Scientist: The target is an HdeA/HdeB family protein from an unclassified Variovorax: MTHPHLFAAAVLAITLLTTGAANAAIAPGDDVVVGIATDDDSCDRWVAARAANRDATRRVDEYLTVTWMQGYLSGANMTHAYADPKTAVALPSAVRISAWLDKACKDEPRTPMFFLADKLMKELQKRP

The starting design is a 64-residue minibinder: MTKEEIMKMKSLFNMVALSGSPKQQAIAARALAIFERYEKKGHLSKSEEEELFDLMDELMEEMN

Folding the sequences together gives this model.
């Protein structure tokens, strides 16, 4: 009696029980007020946000980009300081982050904000 | 300001009111009072729009 059909059915049932991971934590259709984690969250968007003085959407985008950068840097800093308090760095002000982004985006106009946040953190860690 | 712009700015100040520093929360409270009046009367005056943009400037300065 070699009927492995019960075994094969059990294996298929197990594979079907994989929970749908929330792979779409932020999907294109989601109501994301802060567009930081989108495909178009790059230097082009930052430059456009910096140019507009009386466009409320662009002023919101500017604020949210800088706030997101501060959150990223704070999280990275906390991780380092938890492991070794001597590695904590002073976090830059919003004005300094904005000026830094203006310069970085001139050199890399299509670079995503995520990569710039990491680059800035590494630069801060090298400062005396 | 369009209705979409108003909704976006209101959402920002709601976030600030929940998670900001005490100074930032005070700025947000002033902006949210303007939006409460907007919701009752259905429009923003030009002086109210100017005040909202001035509050955005204040908010950016308090991020330091």
């Amino acid at each position: 009696m070699t009927h492995p059909h019960l075994f094969a059915a059990a294996v298929l049932a197990i594979t079907l029980l994989t929970t749908g991971a929330a792979n779409a934590a932020i999907a294109p259709g989601d109501d994301v007020v802060v567009g930081i984690a989108t495909d178009d969250d790059s230097c082009d968007r930052w430059v456009a946000a910096r140019a507009a003085n009386r466009d409320a959407t662009r002023r919101v985008d500017e604020y949210l980009t800088v706030t997101w950068m501060q959150g990223y840097l704070s999280g990275a800093n906390m991780t380092h300081a938890y492991a070794d308090p001597k590695t904590a760095v002073a976090l830059p002000s919003a004005v300094r982050i904005s000026a830094w982004l203006d310069k970085a985006c001139k050199d890399e106009p299509r670079t995503p904000m995520f990569f710039l946040a990491d680059k800035l953190m590494k630069e801060l860690q090298k400062r005396p | 300001m369009t209705k979409e712009e108003i909704m976006k700015m209101k959402s920002l100040f709601n976030m600030v009111a929940l998670s900001g520093s005490p100074k930032q929360q005070a700025i947000a409270a002033r902006a949210l009072a303007i939006f409460e009046r907007y919701e009752k009367k259905g429009h923003l005056s030009k002086s109210e729009e100017e005040e909202l943009f001035d509050l955005m400037d204040e908010l950016m300065e308090e991020m330091n």

How does it sit?

Colleague: Its first helix lays Met9, Leu12 and Val16 along the target's Ala56, Val60 and Tyr63. Its third gathers Leu59, Met60 and Met63 around that tyrosine and pairs Asp57 with target Arg59. These structures, and the outcomes judged from their interfaces, are computed rather than measured.

Scientist: Would Met56His be expected to raise or lower binding?

Colleague: Lower it, most likely. This third-helix methionine rests against target Arg59, and the mutant has no reliable placement. A rigid, polar ring may fit poorly there.

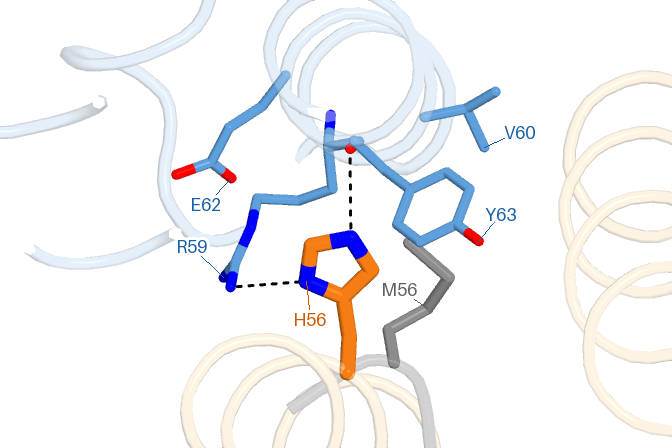
Met56His near target Arg59, Val60, Glu62 and Tyr63, with the old side chain gray, the new orange and target residues blue. Each close-up shows one of several predicted models, with close polar atoms joined by dashes; only those that persist from model to model count as bonds in the text.

Scientist: After Val16Tyr, does the binder attach better?

Colleague: No, it is predicted to attach less well. The first-helix valine touches target Tyr63, and the mutant's placement is uncertain. Perhaps a second ring crowds that spot.

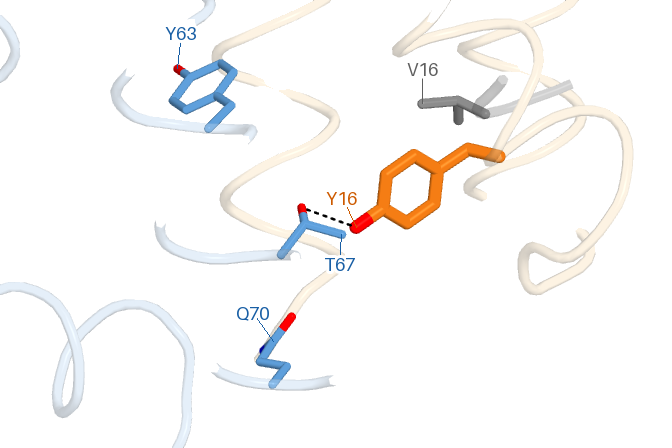
Val16Tyr near target Tyr63, Thr67 and Gln70.

Scientist: Does Met15Gly make a better binder?

Colleague: No, predicted binding is about the same. This first-helix methionine only grazes target Leu64, so may have little to lose. Glycine makes no lasting contact, and binder Asn64 also lets go of target Ser93 and Ala94.

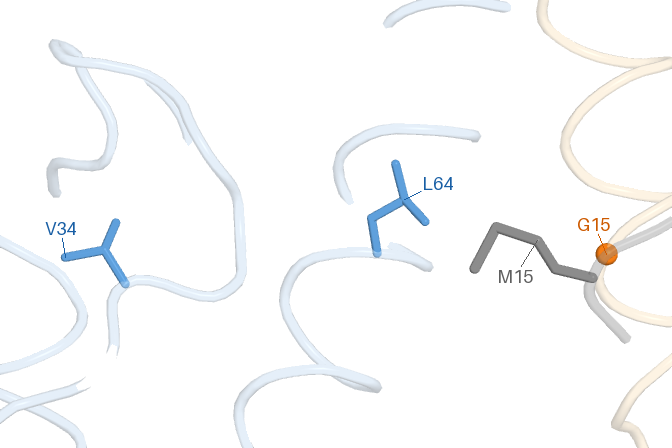
Met15Gly near target Val34 and Leu64.

Scientist: Would Asn64Asp raise or lower predicted binding?

Colleague: Raise it greatly. The binder's terminal residue still touches target Ser93 and hydrogen-bonds to the Ala94 backbone, but now also bonds to target Gln70. Binder Gln24 gains a hydrogen bond to target Tyr63. The carboxylate may be a better acceptor here. This mutant becomes the template, the best design so far, on which we build.

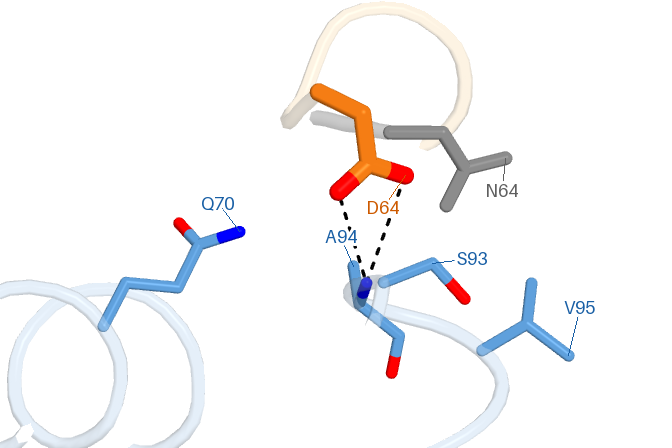
Asn64Asp near target Gln70, Ser93, Ala94 and Val95.

Scientist: With Met9Val, Glu49Asn and Met63Leu together, does it attach better?

Colleague: Yes, it is modelled to attach better, and all three join the template. Val9 only brushes target Ala56 and Val60, while position 49 stays out of steady contact. Leu63 keeps methionine's contacts with target Tyr63, Val66, Gln70 and Ala94, but loses Thr67. Binder Glu5 gains a hydrogen bond to target Ala56's backbone. No single substitution can take the credit.

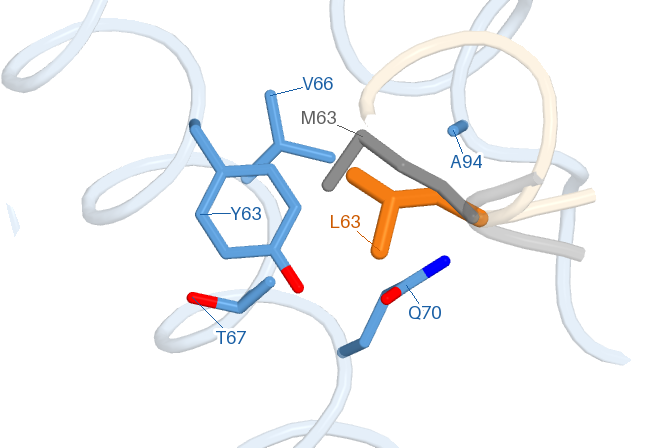
Met63Leu near target Tyr63, Val66, Thr67, Gln70 and Ala94.

Scientist: Does Leu12Ser improve the binder?

Colleague: No, it is predicted to be far worse. Leucine covers target Val60 and Tyr63. Serine leaves Val60 and hydrogen-bonds to target Tyr63 and Thr67 as the binder shifts. Those bonds apparently cannot replace nonpolar packing.

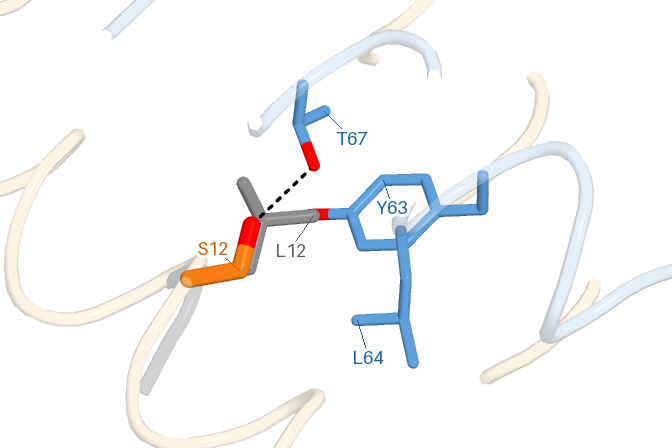
Leu12Ser near target Tyr63, Leu64 and Thr67, with the old binder overlaid on the new pose.

Scientist: Relative to the template, should Met56Ala raise or lower binding?

Colleague: Raise it, the predictions say, so it is carried forward. Alanine loses target Ala56 but still touches Arg59, and binder Glu5 gains a salt bridge to target Arg58. Given the histidine result, a small side chain may let the helices settle more comfortably.

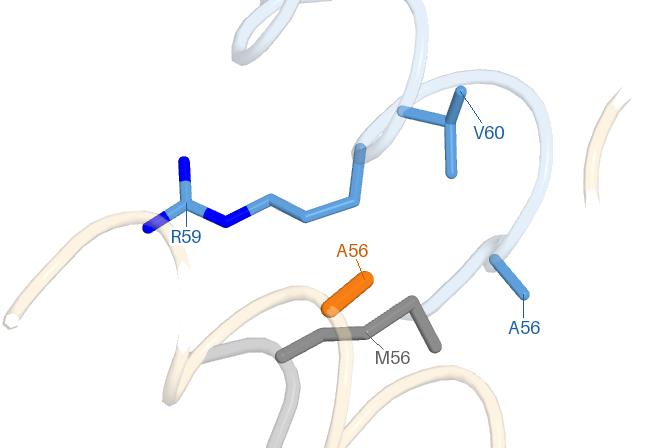
Met56Ala near target Ala56, Arg59 and Val60.

Scientist: Does it attach better after Phe53Ala?

Colleague: No, about as before in the predictions. This third-helix position keeps target Arg54, Asp55 and Arg59 but loses the target's Ala56. Binder Met1, Val9 and Asn49 pick up that residue, perhaps compensating. The template keeps phenylalanine.

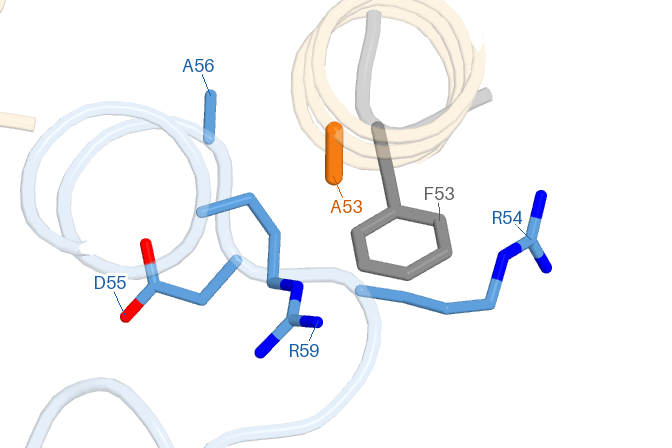
Phe53Ala near target Arg54, Asp55, Ala56 and Arg59.

Scientist: Is the Leu12Lys mutant a better binder?

Colleague: No, a worse one by prediction. Lysine keeps target Val60, reaches Leu64 and forms a salt bridge with Asp61, but leaves Tyr63. Binder Glu5 also loses its bridge. As with serine, a polar gain seems not to repay disrupted packing.

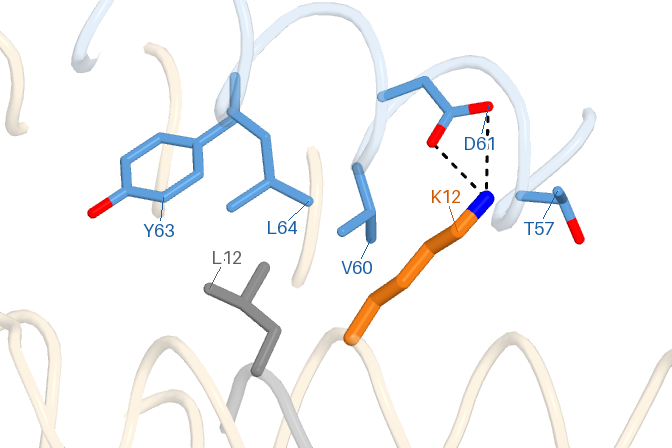
Leu12Lys near target Val60, Asp61, Tyr63 and Leu64.

Scientist: Would Glu36Ala raise or lower expected binding?

Colleague: Neither; it would likely leave it unchanged. Neither side chain at this second-helix position steadily touches the target.

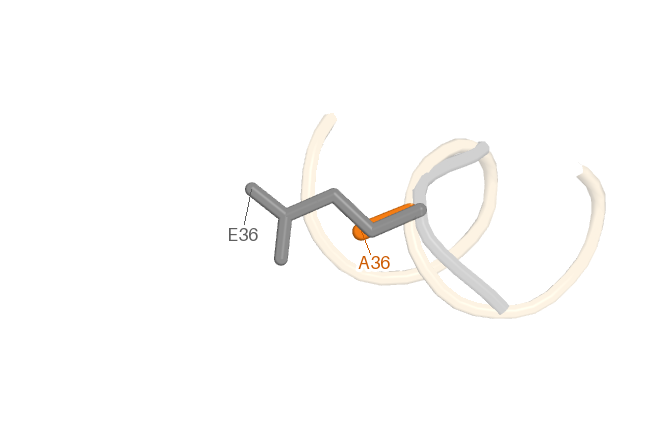
Glu36Ala, with no target residue close enough to draw.

Scientist: After Phe53Leu, Leu59Met and Leu63Ala, does it attach better?

Colleague: No, it is predicted to attach far less well, with no dependable pose. In the template, Phe53 lies against the target's Arg54 region, and both leucines meet target Tyr63. Thinning that hydrophobic cover could hurt, but the substitutions' effects cannot be separated.

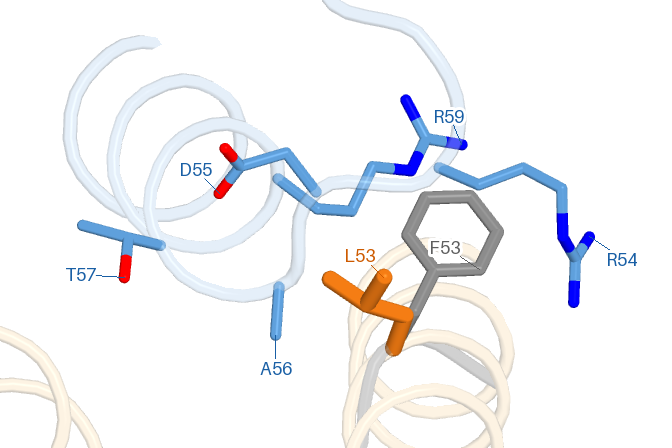
Phe53Leu, overlaid on the earlier pose, near target Arg54, Asp55, Ala56 and Arg59.

Scientist: Do Glu5Arg, Asp57Trp and Asp64Ser make a better binder?

Colleague: No, a far worse one in the predictions, which cannot place it reliably. The template's Glu5 and Asp57 pair with target Arg58 and Arg59, and its Asp64 bonds to target Ala94's backbone. Removing these acids plausibly spoils the charge match, though none can be blamed alone.

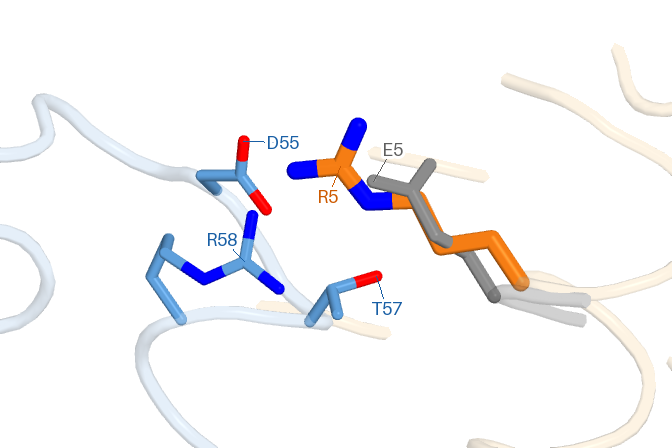
Glu5Arg, overlaid on the earlier pose, near target Asp55, Thr57 and Arg58.

Scientist: Would Leu12Val move predicted binding up or down?

Colleague: Neither, most likely. Valine keeps target Val60 and Tyr63 and adds Leu64, while binder Val16 regains that tyrosine. A smaller hydrophobic side chain seems sufficient, though leucine stays in the template.

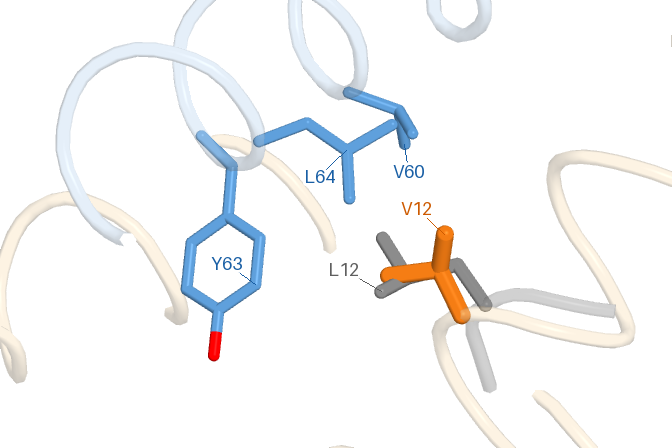
Leu12Val near target Val60, Tyr63 and Leu64.

Scientist: With Leu12Val, Met60Gln and Asp64Ile combined, does it attach better?

Colleague: No, it is expected to attach less well. Val12 sits as it does alone. Gln60 keeps target Arg59 and Glu62, but trades packing against Tyr63 for a bond to its backbone. Ile64 loses target Ser93 and bonds to Gln70 and Ala94 only through its own backbone. Since valine alone is tolerated, suspicion falls on the other two, separately or together.

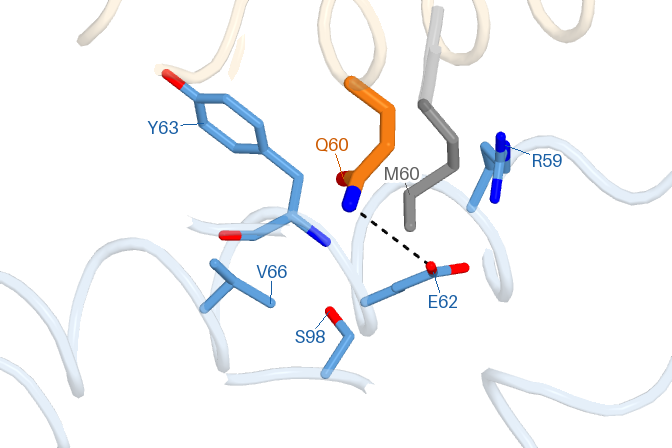
Met60Gln near target Arg59, Glu62, Tyr63, Val66 and Ser98.

Scientist: Does Phe53Tyr make it a better binder?

Colleague: No, it is computed to be much the same. Both rings lie against target Arg54, Asp55, Ala56 and Arg59, and the hydroxyl finds no new partner.

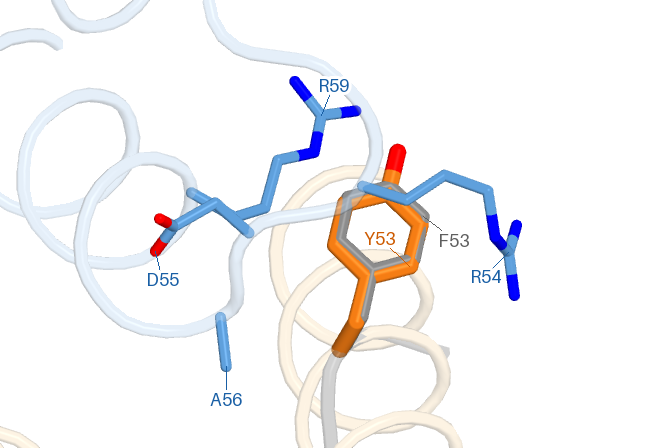
Phe53Tyr near target Arg54, Asp55, Ala56 and Arg59.

Scientist: Would Val9Gln be expected to raise or lower binding?

Colleague: Lower it sharply. The template's valine nestles against target Thr57 and Val60, while the mutant finds no convincing pose. Since methionine is also accommodated here, polarity seems a likelier problem than length.

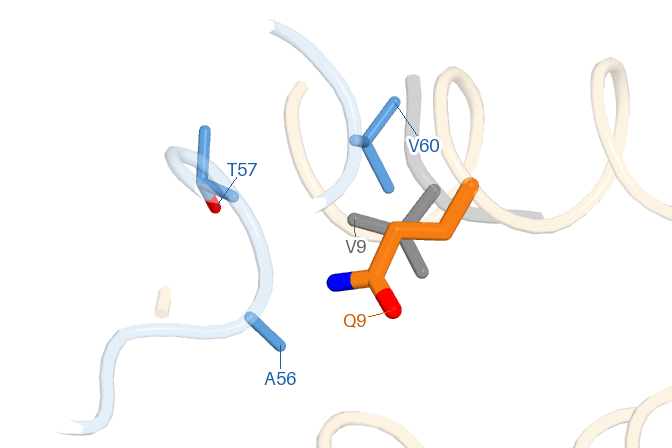
Val9Gln near target Ala56, Thr57 and Val60.

Scientist: Which design is best overall?

Colleague: The template carrying Met9Val, Glu49Asn, Met56Ala, Met63Leu and Asn64Asp. It has a confidently modelled interface and is predicted to bind far better than the start: MTKEEIMKVKSLFNMVALSGSPKQQAIAARALAIFERYEKKGHLSKSENEELFDLADELMEELD

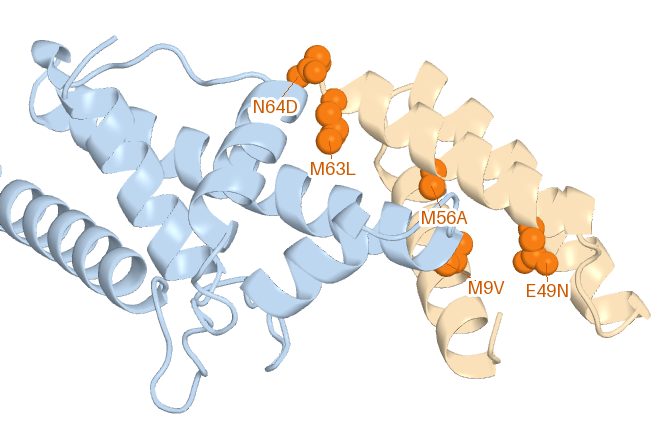
The final complex, with the target pale blue, the binder pale orange and side chains that differ from the start as orange spheres.

Scientist: What does this target want from a binder?

Colleague: The predictions favor a hydrophobic center with acidic edges. Nonpolar binder positions 9 and 12 cover target Val60, while 12, 59, 60 and 63 surround target Tyr63. Binder Glu5, Asp54 and Asp57 meet target Arg58, Arg54 and Arg59, respectively, though their individual worth is untested. The clearest single gains come from aspartate at binder position 64, beside target Ala94's backbone, and a small alanine at binder position 56.

On the binder, position 53 tolerates alanine or tyrosine, and 15 and 36 tolerate trimming. The predictions disfavor polar residues at 9 and 12, even where position 12 gains new bonds, as well as tyrosine at 16, histidine at 56, and combined changes that strip away the acids or the packing around target Tyr63.